The target was the Activator of Hsp90 ATPase homologue 1/2-like C-terminal domain-containing protein of Croceivirga radicis: MLNKDSFHLTRTANAQHTLLWETYTNPDHIKHWNYPSYDWKCIDIEVNLKEGGFFKCKLQSVKDDFLLEFNAVFNKVITNRLLDFTESYGRNFIMEFTPNENGCIIMHKADYESQNSVKVQQEYISLIIDNYITYSEKLQQSLL

The starting design was a 92-residue minibinder: ERLSLARLNDIIGYAFFALHQHGGDDDDASSPPPRFVISDDDDDEERNERALRAVAAHFESRLPSSDAELRDELQLAIAAIRRYLRERAAQQ

The predicted pose of the binder on its target:
Amino acid sequence: MLNKDSFHLTRTANAQHTLLWETYTNPDHIKHWNYPSYDWKCIDIEVNLKEGGFFKCKLQSVKDDFLLEFNAVFNKVITNRLLDFTESYGRNFIMEFTPNENGCIIMHKADYESQNSVKVQQEYISLIIDNYITYSEKLQQSLL
Amino acid sequence: ERLSLARLNDIIGYAFFALHQHGGDDDDASSPPPRFVISDDDDDEERNERALRAVAAHFESRLPSSDAELRDELQLAIAAIRRYLRERAAQQ
């Protein structure tokens, strides 16, 4: 039975947890992965990486020129291990980075928007997280 | 409680995502893409209202060609837009 309040996602990434932290938190990296597909692009990214700091970005639909704004506040920042943040109407998100022998375990929690389809939201979130991991793994490989 | 623009934008965003992923053959390359700009940073309430109505009309035009799951997502977004506009009108 799925958690009706939030989506929980676990992935193994073939990249070091410190690189995964950097690619998740640096705007210069975020713009390359923070979209569900190439029909979207992530722009105007601002990150103030501390408790009480803001995370802001915009997601623009290429096909429709529609603009989504994402605004959140960091509740907890544990460097290379944990991000906890809440967006402007109360949905909470967690990213956990647990190093393992060959890379990192990523655990992600994302609160649902209460009215939208669970399936659509799970598909959206999974595409973004998988895009993030793929980007990070490619970057790790390029540094070998 | 009152529907915020931020929550409305997320509902609309999920509808556009669903439409892009599951909308099928309405991707005629000869058709110009619609343009919708809705921002909380914009003091032009009339422009935002026009943009929201245009988004609702766009979603309505896609309902006949949509399967049941996509229709549900589009209809949610249409209803949310109408609710937002009603709530804004009540504040005036």

The site comprised a target helix carrying V120 and Y124, strands carrying W40, F66 and R91, and loops around D64, Y89 and E113 to S117. The binder met it with its first and third helices and a long loop. All structures and effects on binding described here were computed, and none has been tested by experiment.

The first step was Y14T, in the binder's first helix, where the tyrosine lay against target N116, V120, Q121 and Y124. Predicted affinity was much lower. Threonine still reached N116 and V120 but not Q121 or Y124, suggesting that a large ring was needed to span this surface.

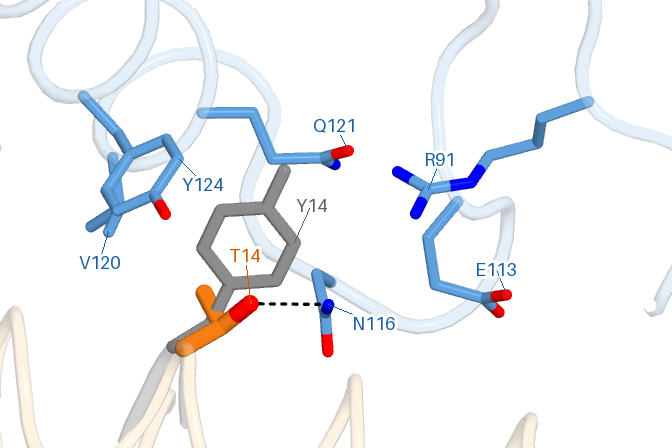
Y14T near target N116, V120, Q121 and Y124, with the old side chain in gray, the new in orange and target residues in blue. Each close-up shows one of several predicted models, with close polar atoms joined by dashes; the text goes by what most predictions agree on, which may be fewer bonds.

R7Y/D27K came next. In the first helix, R7 touched target Y89, formed a salt bridge with E113 and hydrogen-bonded to S114, while D27, in the loop, had no steady partner. The modelled interaction got weaker. Y7 hydrogen-bonded to target E113, S114 and Q115, and K27 remained free, but binder I11 and P33 lost their contacts. The ring may have displaced its neighbors, although the two substitutions could not be separated.

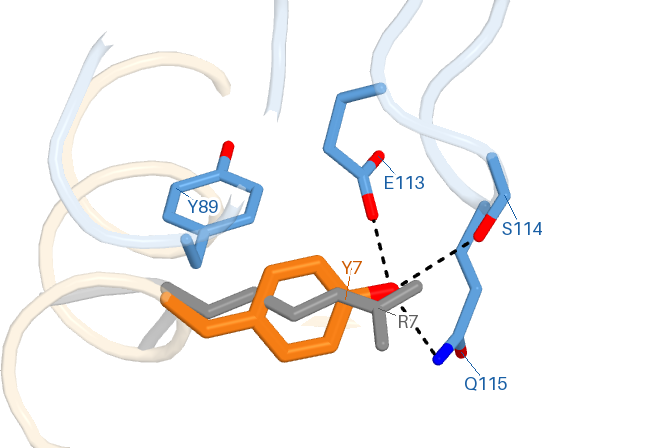
R7Y beside target Y89, E113, S114 and Q115.

R35N replaced a loop arginine that rested on target D65 in a salt bridge. The variant was less likely to bind, by the model. Asparagine, shorter and neutral, only grazed target D64 and D65, so this acidic loop probably favored a long, positive partner.

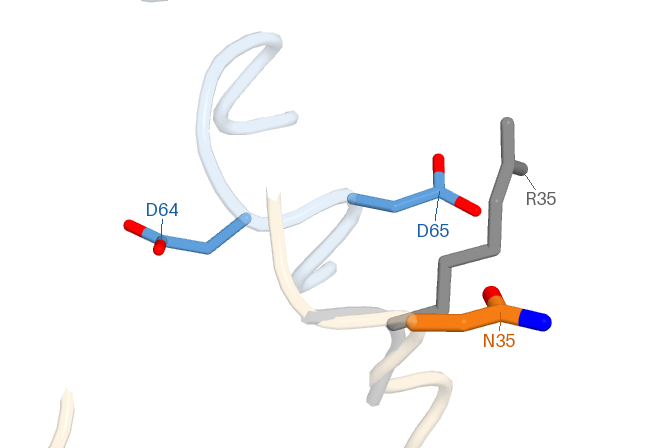
R35N beside target D64 and D65.

Q21N/I38Y altered two peripheral residues: Q21 of the first helix brushed target S37, E123 and L127, and I38 of the loop brushed F66 and L67. Predicted affinity fell. N21 made no lasting contact and Y38 stayed as marginal as the isoleucine, changes too small to explain the result.

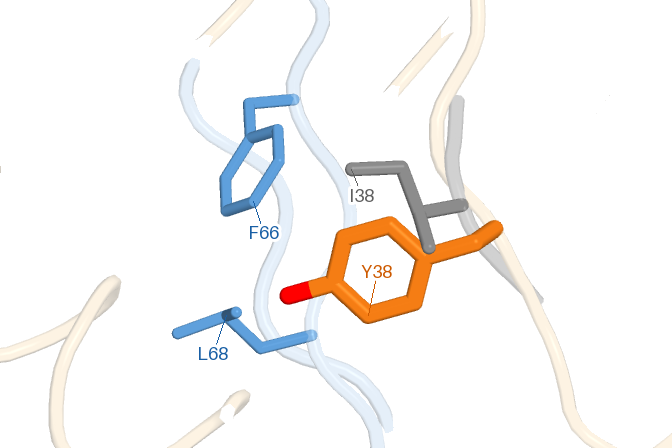
I38Y near target F66 and L68.

D10E lengthened an acid in the first helix that touched and hydrogen-bonded to target Y89 and formed a salt bridge with R91, but also sat near the like charge of E87. The modelled interaction weakened. Glutamate kept the polar contacts and traded packing against target Y89 for L68. The likely repulsion from E87 remained, and the longer chain may have fitted less well.

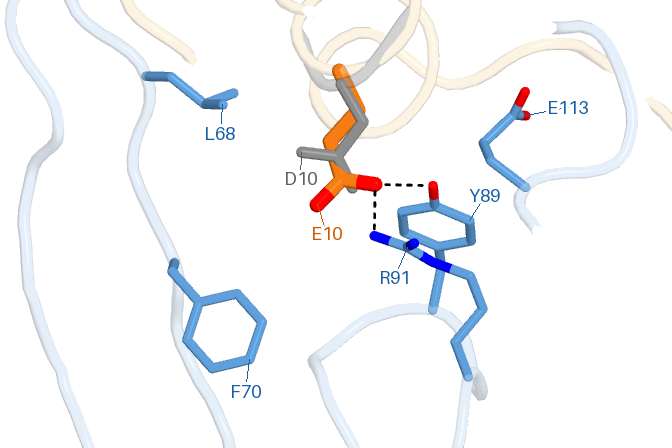
D10E among target L68, Y89, R91 and E113.

E73W/L76N changed the third helix. E73 lay against target N116 and V120 and hydrogen-bonded to N116 and the S117 backbone, while L76 leaned on Q115 and N116. This pair was far less likely to bind, by the model, and no reliable complex emerged. A bulky ring in place of a hydrogen-bonding acid was a plausible cause, but the loss of leucine could also have contributed.

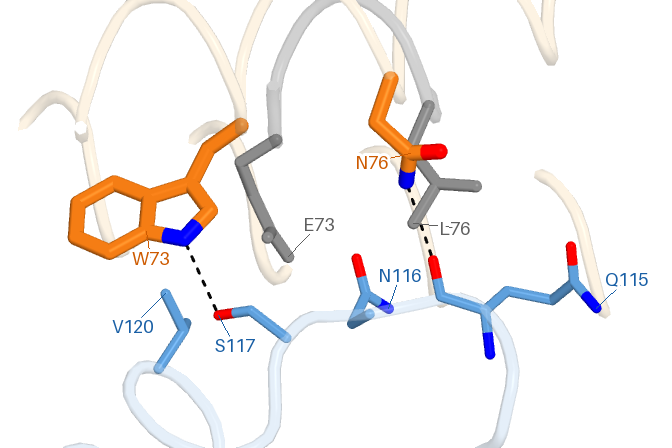
E73W/L76N beside target Q115, N116, S117 and V120.

In I12E/D40H, the first-helix isoleucine had rested on target F66, and the loop aspartate had only skimmed target E69. Predicted affinity dropped sharply, and the binder could not be placed with confidence. Setting a charge against an aromatic surface may have been costly, though neither substitution was tried alone.

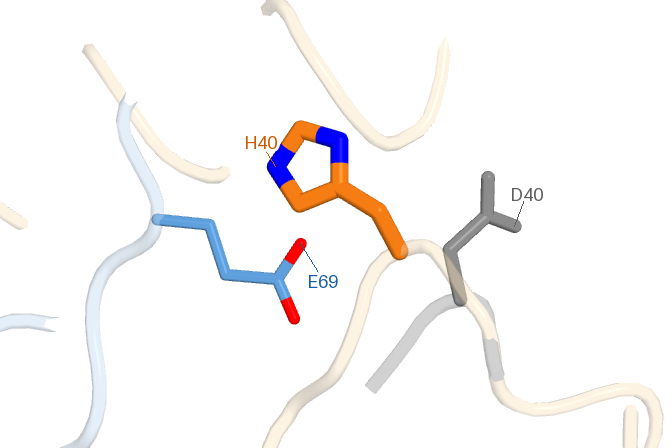
D40H near target E69.

F36T/E73T removed a loop phenylalanine that covered target D64 and F66, together with the glutamate bonded to N116 and S117. The modelled interaction became much weaker. T36 hardly reached target D65, T73 only brushed S117 and V120, and binder H20 lost touch with target K63. Two separate patches had loosened at once, leaving the share of each uncertain.

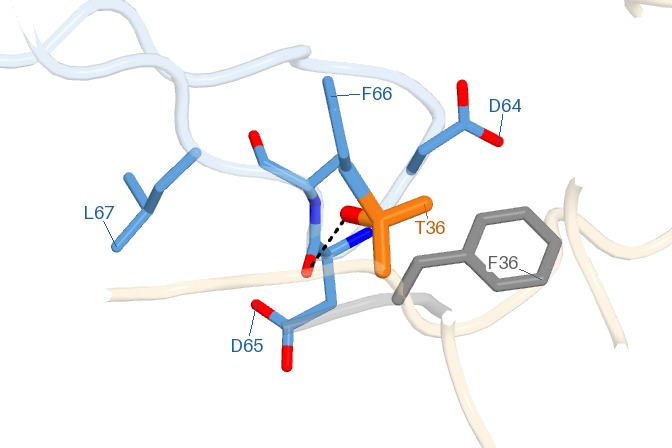
F36T near target D64, D65, F66 and L67.

F36E then replaced the same phenylalanine alone, taking its ring away from target D64 and F66. Predicted affinity was about the same, and the substitution was not kept. E36 had no steady partner, but neighboring V37 picked up target L67. The ring thus seemed dispensable, which pointed toward position 73 as the larger problem in the previous step.

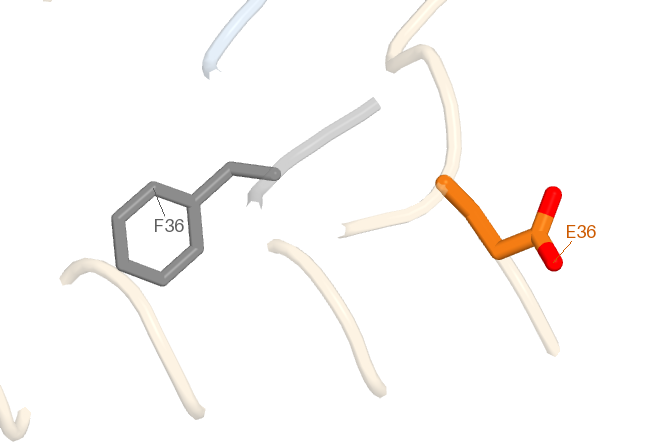
F36E, with the old binder laid onto the new pose and no target residue close enough to draw.

A18G/H20R changed two residues of the first helix. A18 touched target V120, while H20 sat against W40 and K63 and hydrogen-bonded to D64. By the model, binding became far less likely. Glycine lost V120, and arginine exchanged all the histidine's contacts for a salt bridge with target D39. That bridge evidently did not repay the losses, and glycine may also have destabilized the helix.

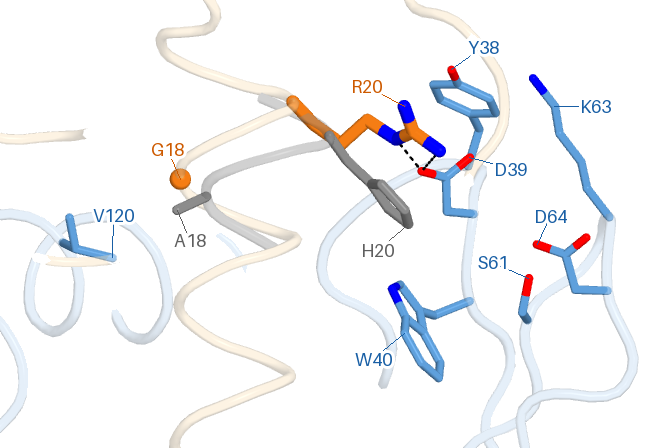
A18G/H20R with target D39, W40, K63, D64 and V120.

P34V replaced a loop proline at the fringe of target D64 and D65. The modelled interaction was essentially unchanged, and the starting sequence remained the working design. Valine was just as peripheral, and small gains and losses elsewhere apparently balanced out.

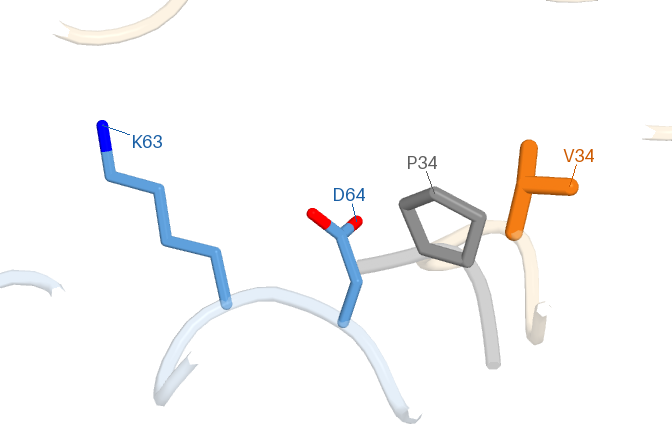
P34V near target K63 and D64.

E73M addressed, on its own, the glutamate that hydrogen-bonded to target N116 and S117. Predicted affinity was lower. Methionine lay against S117 and V120 but made no hydrogen bonds, and binder Y14 lost its contact with V120. A chain of similar length seemed insufficient without the polar tip.

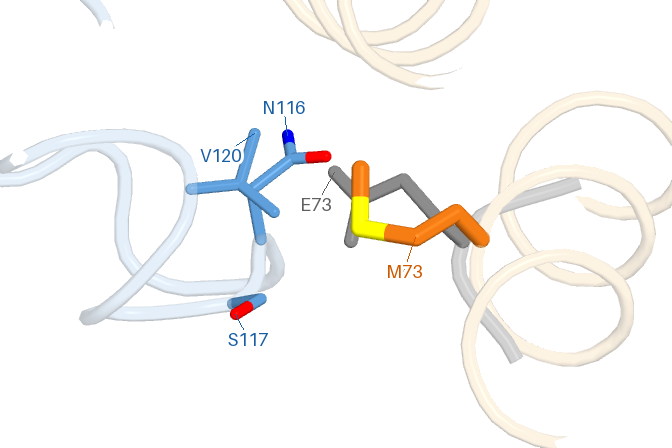
E73M beside target N116, S117 and V120.

I11L/F17L altered the middle of the first helix, where I11 touched target E113 and F17 nestled among P36, V120, E123, Y124 and L127. The design was much less likely to bind, by the model, and had no well-defined position on the target. Leucine may have underfilled the largely hydrophobic pocket around F17, but the changed branching at position 11 could have mattered too.

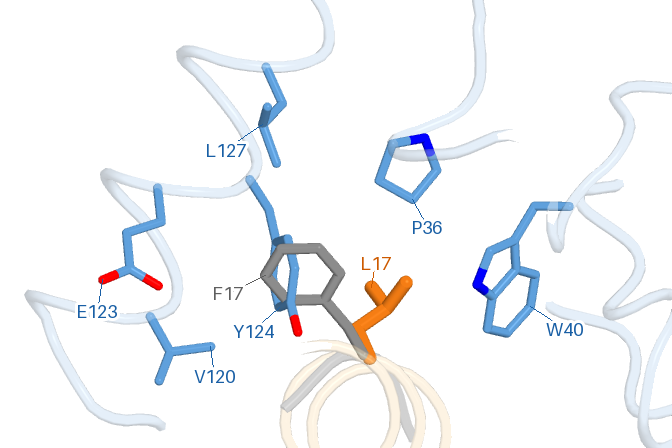
F17L among target P36, W40, V120, E123, Y124 and L127.

E73F put an aromatic ring where glutamate had met target N116, S117 and V120. The modelled interaction got far weaker, with no dependable binding arrangement. Phenylalanine could not replace the hydrogen bonds and, being wider and stiffer than methionine, probably crowded the site as well.

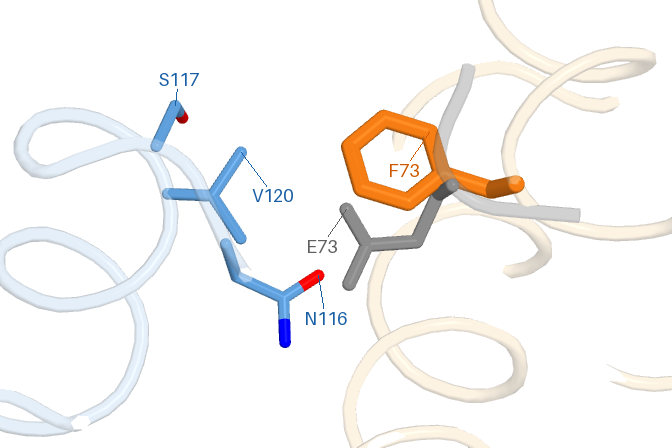
E73F beside target N116, S117 and V120.

Y14E exchanged the tyrosine spanning target N116, V120, Q121 and Y124 for an acid. Predicted affinity fell steeply, and the placement of the binder became uncertain. As with threonine, the broad ring was gone, and a charge beside V120 and Y124 may have added to the cost.

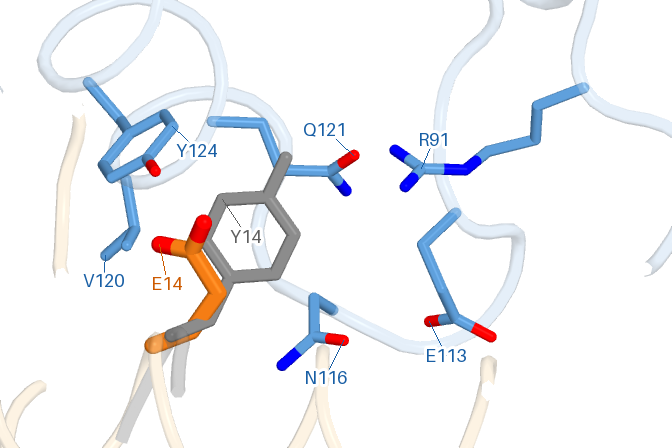
Y14E laid onto the earlier design's pose, near target N116, V120, Q121 and Y124.

E73G removed the side chain that bonded to target N116 and S117 and touched V120. Binding was less likely, by the model. Glycine made no steady contact, yet fared better than phenylalanine, consistent with one cost for losing the hydrogen bonds and another for excess bulk.

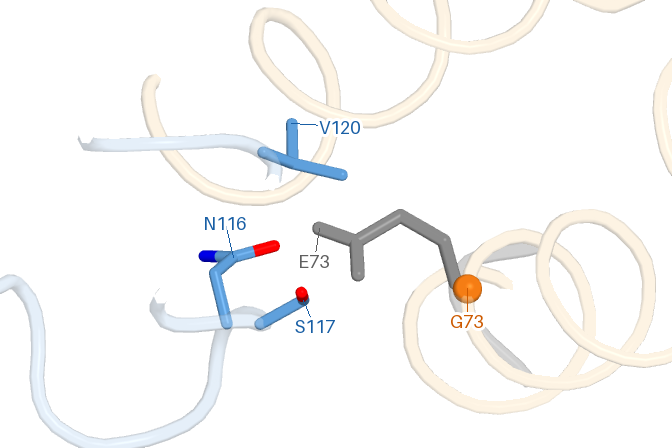
E73G near target N116, S117 and V120.

R7Q/L76R changed both helices at the site. R7 had engaged target Y89, E113 and S114, and L76 had rested against Q115 and N116. Predicted affinity was higher, and this pair entered the working design. Q7 kept Y89 and S114 and replaced the E113 salt bridge with a hydrogen bond, while R76 touched S117 and hydrogen-bonded to the Q115 backbone. Binder I11 also gained contact with target Q115 and a backbone hydrogen bond to N116. Flexible polar side chains probably suited this polar loop, though neither substitution could be credited alone.

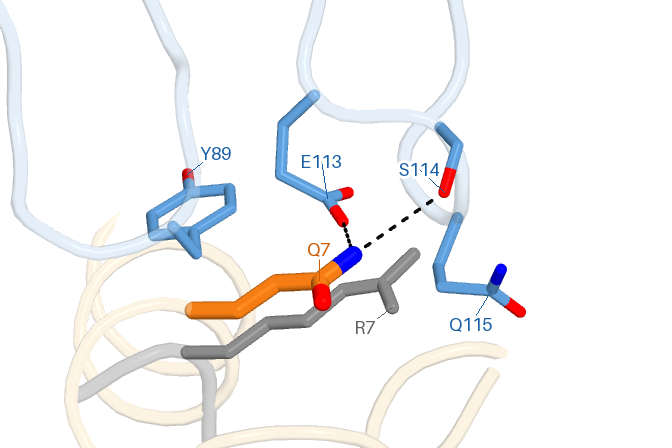
R7Q beside target Y89, E113, S114 and Q115.

D10T, made on that new background, replaced the aspartate that engaged target Y89 and R91 but lay close to E87. The modelled interaction got stronger, and the substitution was kept. Threonine settled against target Y89 and E113, and binder N9 gained a hydrogen bond to the L67 backbone, although binder A6 lost Y89 and Y14 lost R91. Since glutamate had not helped here, shedding a negative charge near E87 and E113 was probably worth more than the salt bridge.

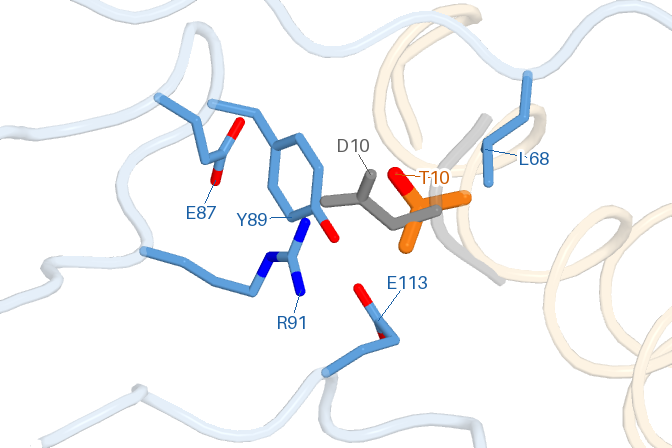
D10T among target L68, E87, Y89, R91 and E113.

The best design overall carried R7Q/D10T/L76R, with a confidently modelled interface and a much higher predicted affinity than the start: ERLSLAQLNTIIGYAFFALHQHGGDDDDASSPPPRFVISDDDDDEERNERALRAVAAHFESRLPSSDAELRDELQRAIAAIRRYLRERAAQQ

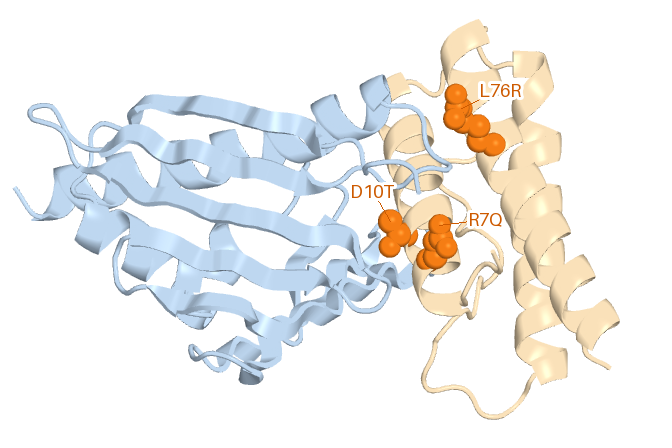
The final complex, with the target in pale blue, the binder in pale orange and side chains that differ from the start as orange spheres.

For this target, the predictions favored a large aromatic at binder position 14 against the target helix, glutamate at 73 to hydrogen-bond with target N116 and S117, and arginine at 35 opposite target D65. They also supported keeping binder I11, I12, F17, A18 and H20, though these were changed only in pairs. Binder F16, lying against target W40 and F66, was never varied.

Around target Y89 and the E113 to S117 loop, the favored binder residues were a small, neutral threonine at 10 and the combination of glutamine at 7 with arginine at 76. Loop positions 34 and 36 each tolerated a substitution. The predictions argued against a small or acidic side chain at 14, an acid at 10, a short neutral residue at 35, and any of the tested replacements at 73, especially an aromatic ring.